# Designing a nanobody against a mussel fibrinogen-domain protein

The target is a fibrinogen C-terminal domain-containing protein from Mytilus.

Target sequence: MRLYFIGNDNLHKILSTQNYKLRIDLEDWNGETRYAEYDTFVVGNENTNYMLTIAGYSGDAGDCMINPPRGSMYQINGMEFTTLDSDNDKHGSINAAVSKHSGWWFKYSTDANLNGKFYTTEQTHNDAIYWQSLHSAEVSLKSVSMKIKPN

Starting nanobody, numbered sequentially along the chain: QVQLVESGGGPVEAGGSLRLSCAASGRTSSIQAMAWFRQAPGKEREFLSVLNWSGTTLSIADSVKGRFTMSRDPAKITVYLQMNGLKPEDTAVYYCAAAYDLLLSPSGILIPVDDWGQGTQVTVSS

Backbone model:
């Protein structure tokens, strides 16, 4: 039996109860495992449009969230959650940035697309679940997990 | 593994109060959240409340909001469920649960239950 809380309002409430770190574990289709940790992981309330504050990178995956390989237009610290509440119709077409299954803290794009589309084989797609620094490209991962732990 | 032992159940008259306790032992440092559930005869197990290990209540079910309060004793690995204004429909076996991980998913935060207690019976007479 599982519990879950839906939406960024609940994420904000949980993260406000104490300091949490974010742990990300990644596996590619070659069986290589990598991880990233962020000592600060905070999501603001609705008044901030659930603004992300993330800091204190460590790990062996490369820092795709704060210091992404493709530069500052791909970093997500301080970004507001771009969402599902797309007031305009999506184009109906499959633009990965627009048609992704969930929202994310995009500036213009991201080097860490952990809410992207899961592919059952290794593929290069702009809507995939990817961590840019692993393959220097938007290459789908075999698995990803995101956990929060008290800091 | 964490062992969970509930206590404080029993018979109570409608309108009355009970306080349930759940003591955790074993590898309690693994616990990130604790929860209360209940199961009435012939029904599915129902979520009631969950708190994180800092002692903050993260959620409470609408069916018991305003009547039930979850809390934690910081000196012990023990959580409580204070139940006020009890009704015959609150009759159930009440279960304590522990979770080791808080996962992020596209649909929100997922808290998988890792360990269950044996349950304690609450019977509310009219």
């Amino acid at each position: 039996m599982r519990l879950y809380f839906i939406g960024n309002d609940n994420l904000h409430k949980i993260l406000s109860t104490q300091n949490y770190k974010l742990r990300i574990d990644l596996e590619d289709w070659n069986g290589e495992t990598r991880y990233a940790e962020y000592d600060t992981f905070v999501v603001g309330n609705e008044n901030t449009n659930y603004m992300l504050t993330i800091a204190g990178y460590s790990g062996d995956a490369g820092d795709c969230m704060i210091n992404p390989p493709r530069g500052s237009m791909y970093q997500i610290n301080g970004m507001e959650f771009t969402t599902l509440d797309s007031d305009n119709d999506k184009h109906g077409s499959i633009n990965a940035a627009v048609s992704k299954h969930s929202g994310w803290w995009f500036k213009y794009s991201t080097d860490a697309n952990l809410n992207g589309k899961f592919y059952t084989t290794e593929q290069t797609h702009n809507d995939a679940i990817y961590w840019q620094s692993l393959h220097s490209a938007e290459v789908s991962l075999k698995s990803v997990s995101m956990k929060i732990k008290p800091n | 593994q964490v062992q969970l032992v509930e206590s404080g159940g029993g018979p109570v008259e409608a309108g009355g109060s009970l306080r349930l306790s759940c003591a955790a032992s074993g590898r309690t440092s693994s616990i990130q959240a604790m929860a209360w559930f209940r199961q009435a005869p012939g029904k599915e197990r129902e979520f009631l409340s969950v708190l994180n290990w800092s002692g903050t209540t993260l959620s409470i079910a609408d069916s018991v909001k305003g009547r039930f309060t979850m809390s934690r004793d910081p000196a012990k690995i023990t959580v409580y469920l204070q139940m006020n204004g009890l009704k015959p429909e609150d009759t159930a076996v009440y279960y304590c649960a522990a979770a080791y991980d808080l996962l992020l998913s596209p649909s929100g935060i997922l808290i998988p239950v890792d360990d269950w207690g044996q349950g304690t019976q609450v019977t509310v007479s009219s």

All structures and binding effects here are computed predictions, not measurements.

## CDR3 and its neighboring loops

Does mutating the nanobody's Gln32 to Tyr, Leu102 to Phe and Ile109 to Phe leave binding intact?

Result: No, predicted binding is severely impaired. Originally, Gln32 in CDR1 rests on target Pro150. In CDR3, Leu102 meets target Ile148, and Ile109 nestles among target Phe5, Leu11 and Ile14. The mutant cannot be placed reliably, perhaps because the rings are too bulky. The starting design remains the current lead.

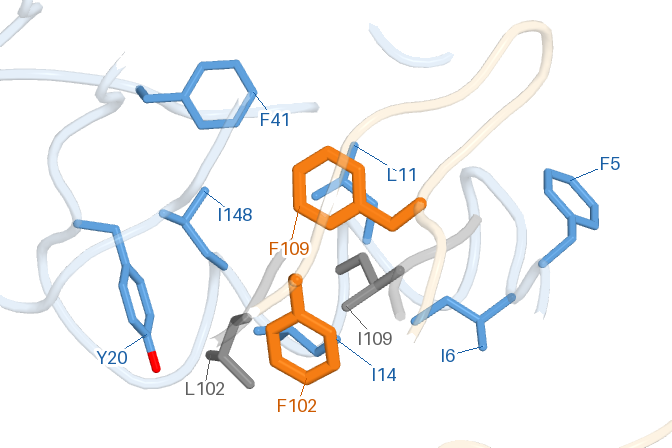
Ile109 to Phe and Leu102 to Phe (old side chains gray, new orange), with target Phe5, Ile14 and Ile148 in blue. Only one of the repeated predictions is pictured each time, with dashes for its possible hydrogen bonds; the description keeps to bonds found in a majority of the models.

How do Ser59 to Arg, Leu102 to Met and Ser107 to Leu change affinity?

Result: They raise predicted affinity, making this the current lead. In CDR2, Arg59 keeps serine's contact with target Phe5 and adds a hydrogen bond to the target's Tyr4 backbone. Flexible Met102 still holds target Ile148 and also reaches Tyr20. Position 107, once only grazing the target, bonds backbone to backbone with its Gly7. Any of these could contribute.

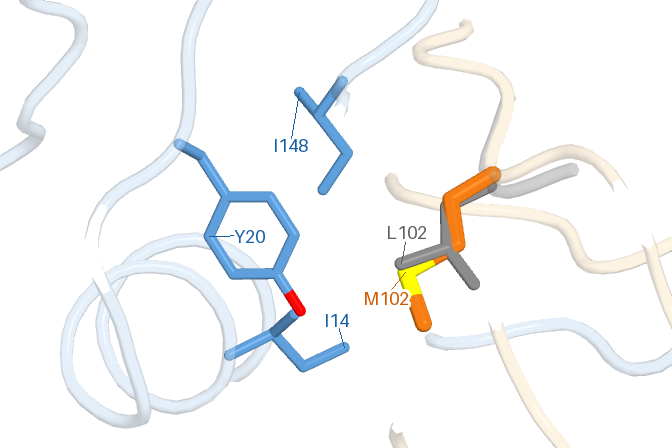
Leu102 to Met, with target Ile14, Tyr20 and Ile148.

Do Gln32 to Leu, Leu58 to Arg and Leu110 to Trp affect how the nanobody binds?

Result: They seem to: modelled binding weakens sharply. In the current lead, Gln32 bonds to the target's Ile148 backbone, Leu58 covers target Phe5 and Ile14, and Leu110 lies against target Tyr4. No convincing complex emerges for the mutant. Putting a charge on the hydrophobic patch under 58 is one possible cause.

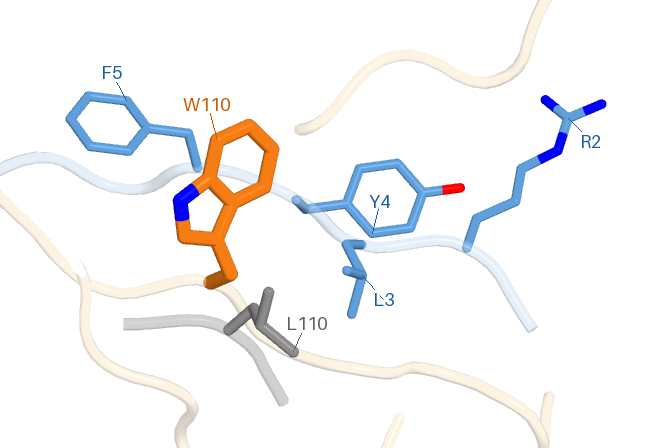
Leu110 to Trp, with target Arg2 through Phe5.

## Along the target's N-terminal strand

Does Arg59 to Ile preserve binding?

Result: No, computed binding falls steeply. Isoleucine's side chain cannot hydrogen-bond to the target's Tyr4 backbone. The nanobody shifts, bringing Ile59 against target Ile6, Asn10 and Ile14, while framework Phe37 and Phe47 leave target Met1 and Leu3. The lost bond may help align the partners.

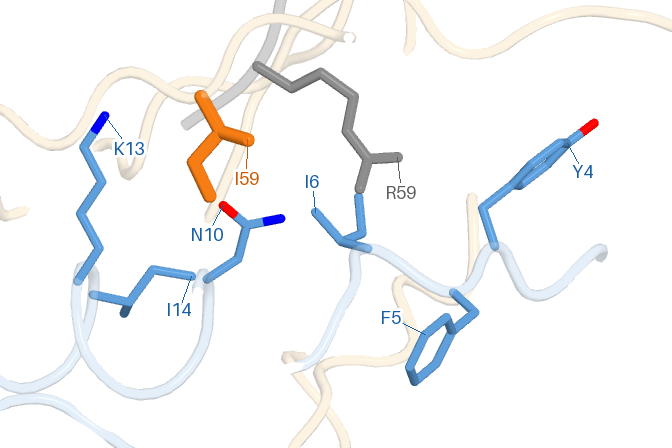
Arg59 to Ile, with target Tyr4, Phe5, Ile6 and Ile14.

What does Ile111 to Thr do to affinity?

Result: It is predicted to lower it greatly. Ile111 in CDR3 pairs its backbone with target Leu3 and leans on target Phe5. With threonine, the placement becomes uncertain, suggesting that this strand pairing needs support from a larger, nonpolar side chain.

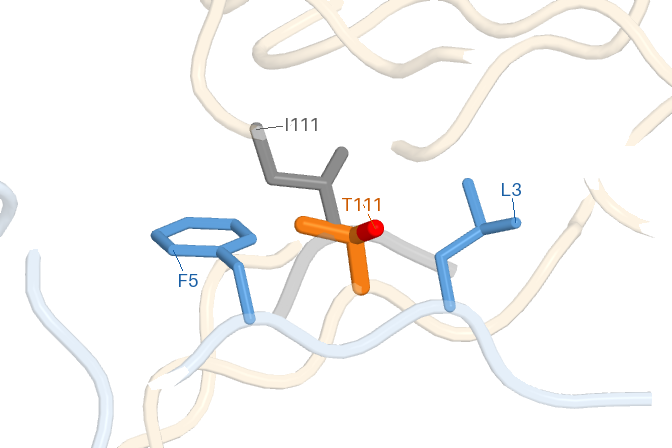
Ile111 to Thr, with target Leu3 and Phe5.

Do Ile109 to Phe and Ile111 to Phe alter binding?

Result: Apparently so: predicted binding weakens. The backbone bonds slide along the target, from its Phe5 to Ile6 and Gly7 for binder position 109, and from its Leu3 to Tyr4 for 111. Binder Gln32 also loses target Ile148 and Pro150. The rings seem to fit only by displacing the nanobody.

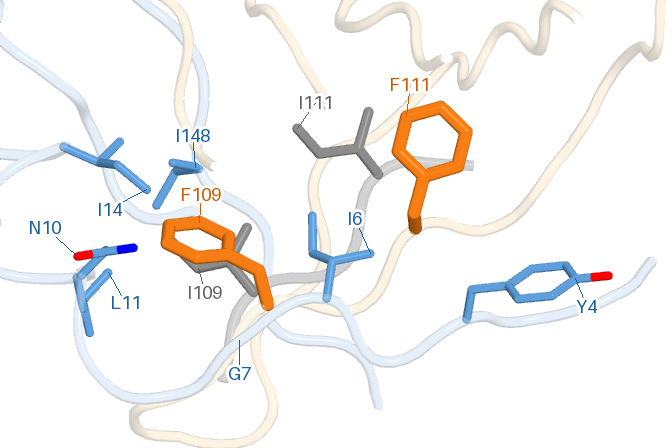
Ile109 to Phe and Ile111 to Phe, with target Tyr4, Ile6 and Gly7.

## Around the rim

Do Gln32 to Asn and Leu107 to Ile leave binding intact?

Result: No, modelled binding is much weaker. The shorter Asn32 retains target Ile148 and Pro150 but misses Lys149. Ile107 trades the backbone bond to target Gly7 for contact with target Tyr4, to which binder Arg59 no longer bonds. Either mutation could be responsible.

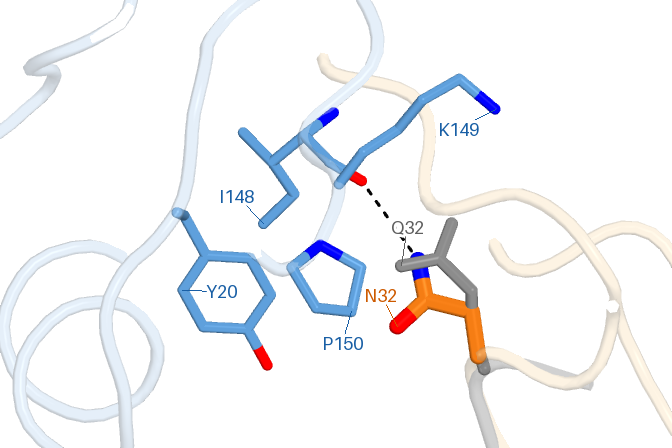
Gln32 to Asn, with target Ile148, Lys149 and Pro150.

How does Val113 to His change affinity?

Result: Predicted affinity drops sharply. Val113 in CDR3 makes a backbone bond with target Met1, extending the strand pairing. The mutant finds no dependable binding position, possibly because a larger, polar ring fits poorly there.

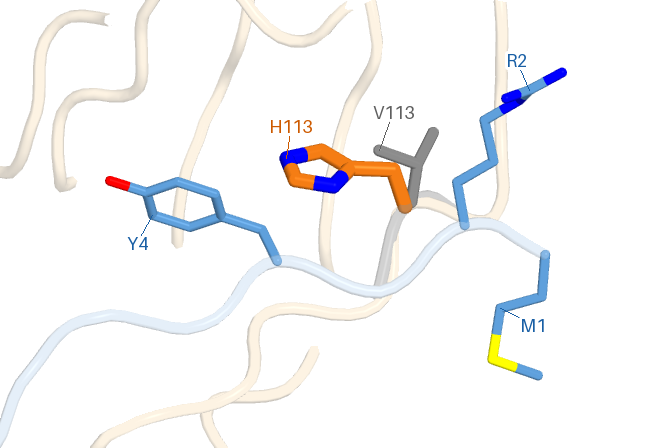
Val113 to His, with target Met1, Arg2 and Tyr4.

Do Asn52 to Asp and Leu103 to Phe affect binding?

Result: They seem to: computed binding weakens. Asn52 in CDR2 hydrogen-bonds to target Thr17 and Tyr20. Aspartate, lacking the amide donor, hardly reaches the target, and binder Ser54 loses target Gln18. Phe103 keeps target Lys147 and adds Ser145, which apparently does not compensate.

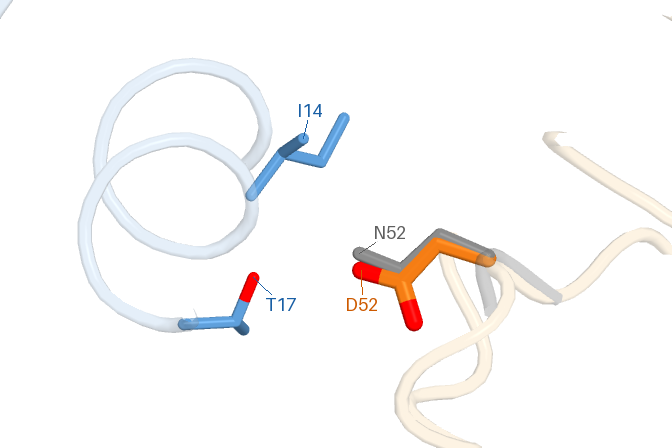
Asn52 to Asp near target Ile14 and Thr17, with the old binder laid onto the new pose.

## The hydrophobic center

Does binding survive Arg59 to His, Leu103 to Gln and Ile109 to Asn?

Result: No, it is predicted to suffer badly. Arg59 bonded to target Tyr4, Leu103 lay along target Lys147, and Ile109 met the target helix at Leu11 and Ile14. The mutant has no trustworthy fit, plausibly because polar amides replace greasy contacts, though losing arginine may also matter.

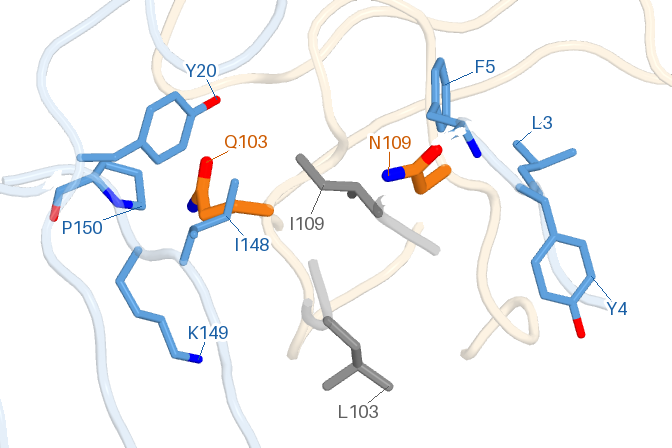
Ile109 to Asn and Leu103 to Gln laid onto the earlier pose, with target Phe5 and Ile148.

How does Val50 to Phe change affinity?

Result: Expected affinity is far lower. Val50 in CDR2 sits against target Leu3, and the mutant cannot be positioned with confidence. Both side chains are hydrophobic, so the likely problem is space.

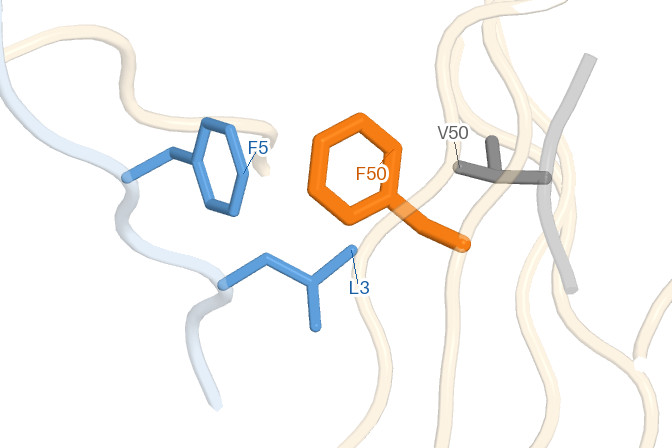
Val50 to Phe, with target Leu3 and Phe5.

Do Ile109 to Thr, Leu110 to Asp and Ile111 to Asn influence binding?

Result: Apparently so: modelled binding weakens drastically. This stretch pairs with the target's N-terminal strand and covers its Tyr4, Phe5, Leu11 and Ile14. The polar version yields no reliable complex, probably because these side chains are costly to pull out of water.

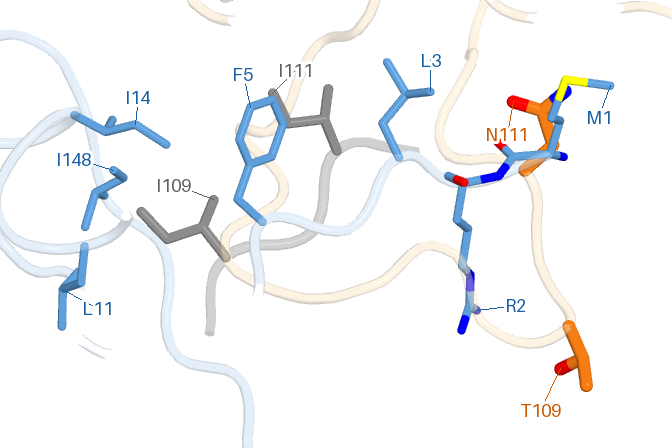
Ile109 to Thr and Ile111 to Asn laid onto the earlier pose, with target Leu3, Phe5 and Leu11.

Do Leu104 to Gly and Leu107 to Ile leave binding intact?

Result: No, predicted binding is greatly impaired. Leu104 sits among target Leu11, Phe41 and Met146, while Leu107 bonds to target Gly7. The mutant's placement is unresolved. Glycine probably leaves a cavity, but Ile107 also appeared in an earlier weak mutant and may share the blame.

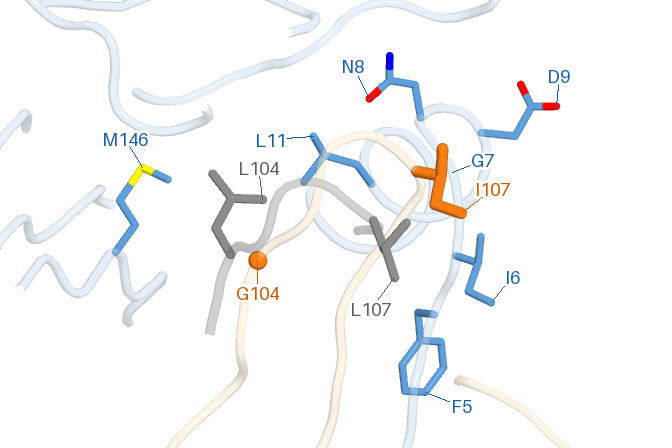
Leu104 to Gly and Leu107 to Ile laid onto the earlier pose, with target Gly7, Leu11 and Met146.

What does Ile109 to Met do to affinity?

Result: Computed affinity falls steeply. Ile109 links the target's strand, at Phe5, to its helix, at Leu11 and Ile14. Methionine gives no credible arrangement despite being nonpolar, which suggests that isoleucine's compact, branched shape matters too.

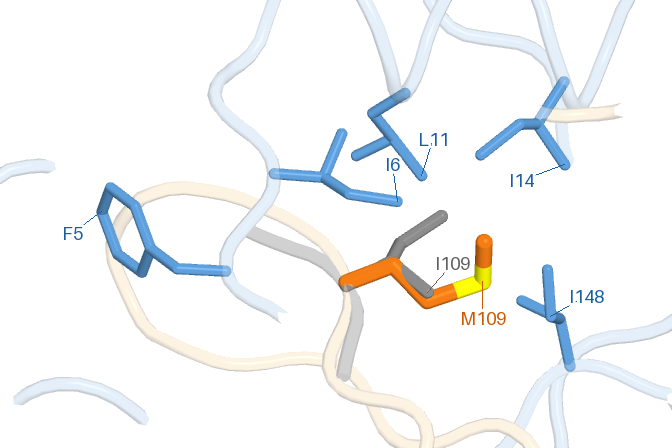
Ile109 to Met, with target Phe5, Leu11 and Ile14.

## Beside target Pro150 and Tyr4

Do Gln32 to Ile and Pro106 to Gly affect binding?

Result: They seem to: predicted binding improves, and this becomes the current lead. Ile32 gives up the bond to target Ile148 but stays on target Pro150. Gly106 only brushes target Asn115, where proline rested. Binder Ile109 now reaches target Ile148, and Val113 reaches target Leu3. Glycine may let CDR3 settle closer, although neither mutation is tested alone.

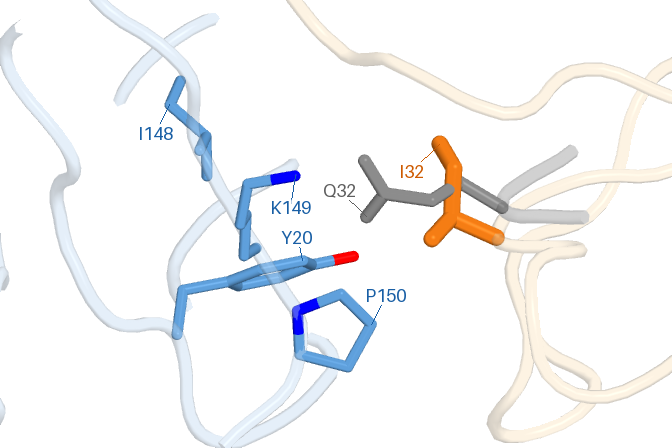
Gln32 to Ile, with target Ile148, Lys149 and Pro150.

Does Leu110 to Val leave binding intact?

Result: Yes, and predicted binding improves, so valine joins the current lead. Both side chains touch target Arg2 and Tyr4, and binder Arg45 loses target Met1, so the contacts do not explain the gain. Valine's preference for strands might help.

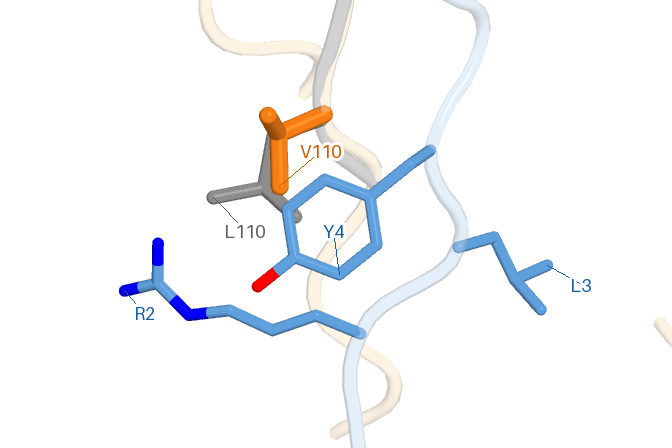
Leu110 to Val, with target Arg2, Leu3 and Tyr4.

How does Arg59 to Ser change affinity?

Result: It lowers predicted affinity, so arginine stays. Serine still touches target Phe5 but loses the bond to the target's Tyr4 backbone, and binder Leu58 slips off target Phe5. This reversion isolates arginine's benefit, which probably comes from its long reach as a hydrogen-bond donor.

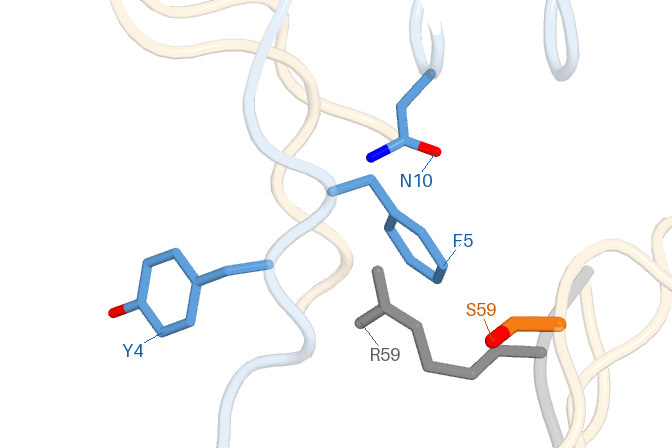
Arg59 to Ser, with target Tyr4, Phe5 and Asn10.

## The whole interface

The best design, predicted to bind far better than the start, carries Gln32 to Ile, Ser59 to Arg, Leu102 to Met, Pro106 to Gly, Ser107 to Leu and Leu110 to Val.

Final sequence: QVQLVESGGGPVEAGGSLRLSCAASGRTSSIIAMAWFRQAPGKEREFLSVLNWSGTTLRIADSVKGRFTMSRDPAKITVYLQMNGLKPEDTAVYYCAAAYDMLLSGLGIVIPVDDWGQGTQVTVSS

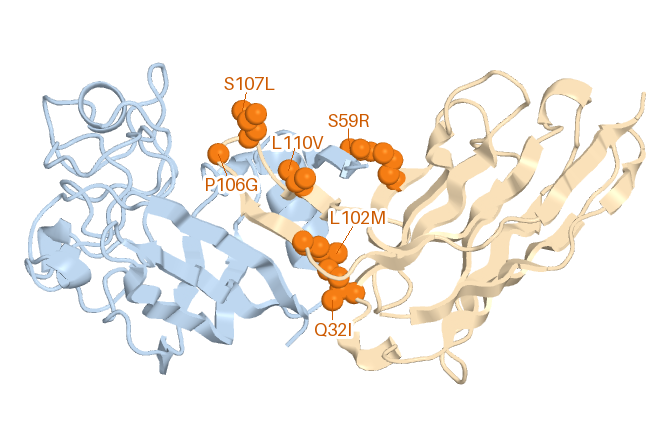
The final complex, target pale blue and nanobody pale orange, with mutated side chains as orange spheres.

The predictions favor a CDR3 that pairs with the target's N-terminus and carries compact, branched hydrophobic side chains: Ile109, Val110, Ile111 and Val113. On the target's C-terminal strand, binder Met102 and Leu104 combine backbone bonds with nonpolar contact, while Asp101 forms a salt bridge with target Lys147.

In CDR2, they favor small Val50, long hydrogen-bonding Arg59 and, less certainly, neutral Asn52. Ile32, Met102, Gly106 and Leu107 are supported only in combinations.

They disfavor polar replacements at binder positions 109, 111 and 113, aromatic bulk at 50 or at 109 and 111 together, and even methionine at 109. This target appears to want hydrophobic side chains of a particular shape, with the backbone pairing kept in register.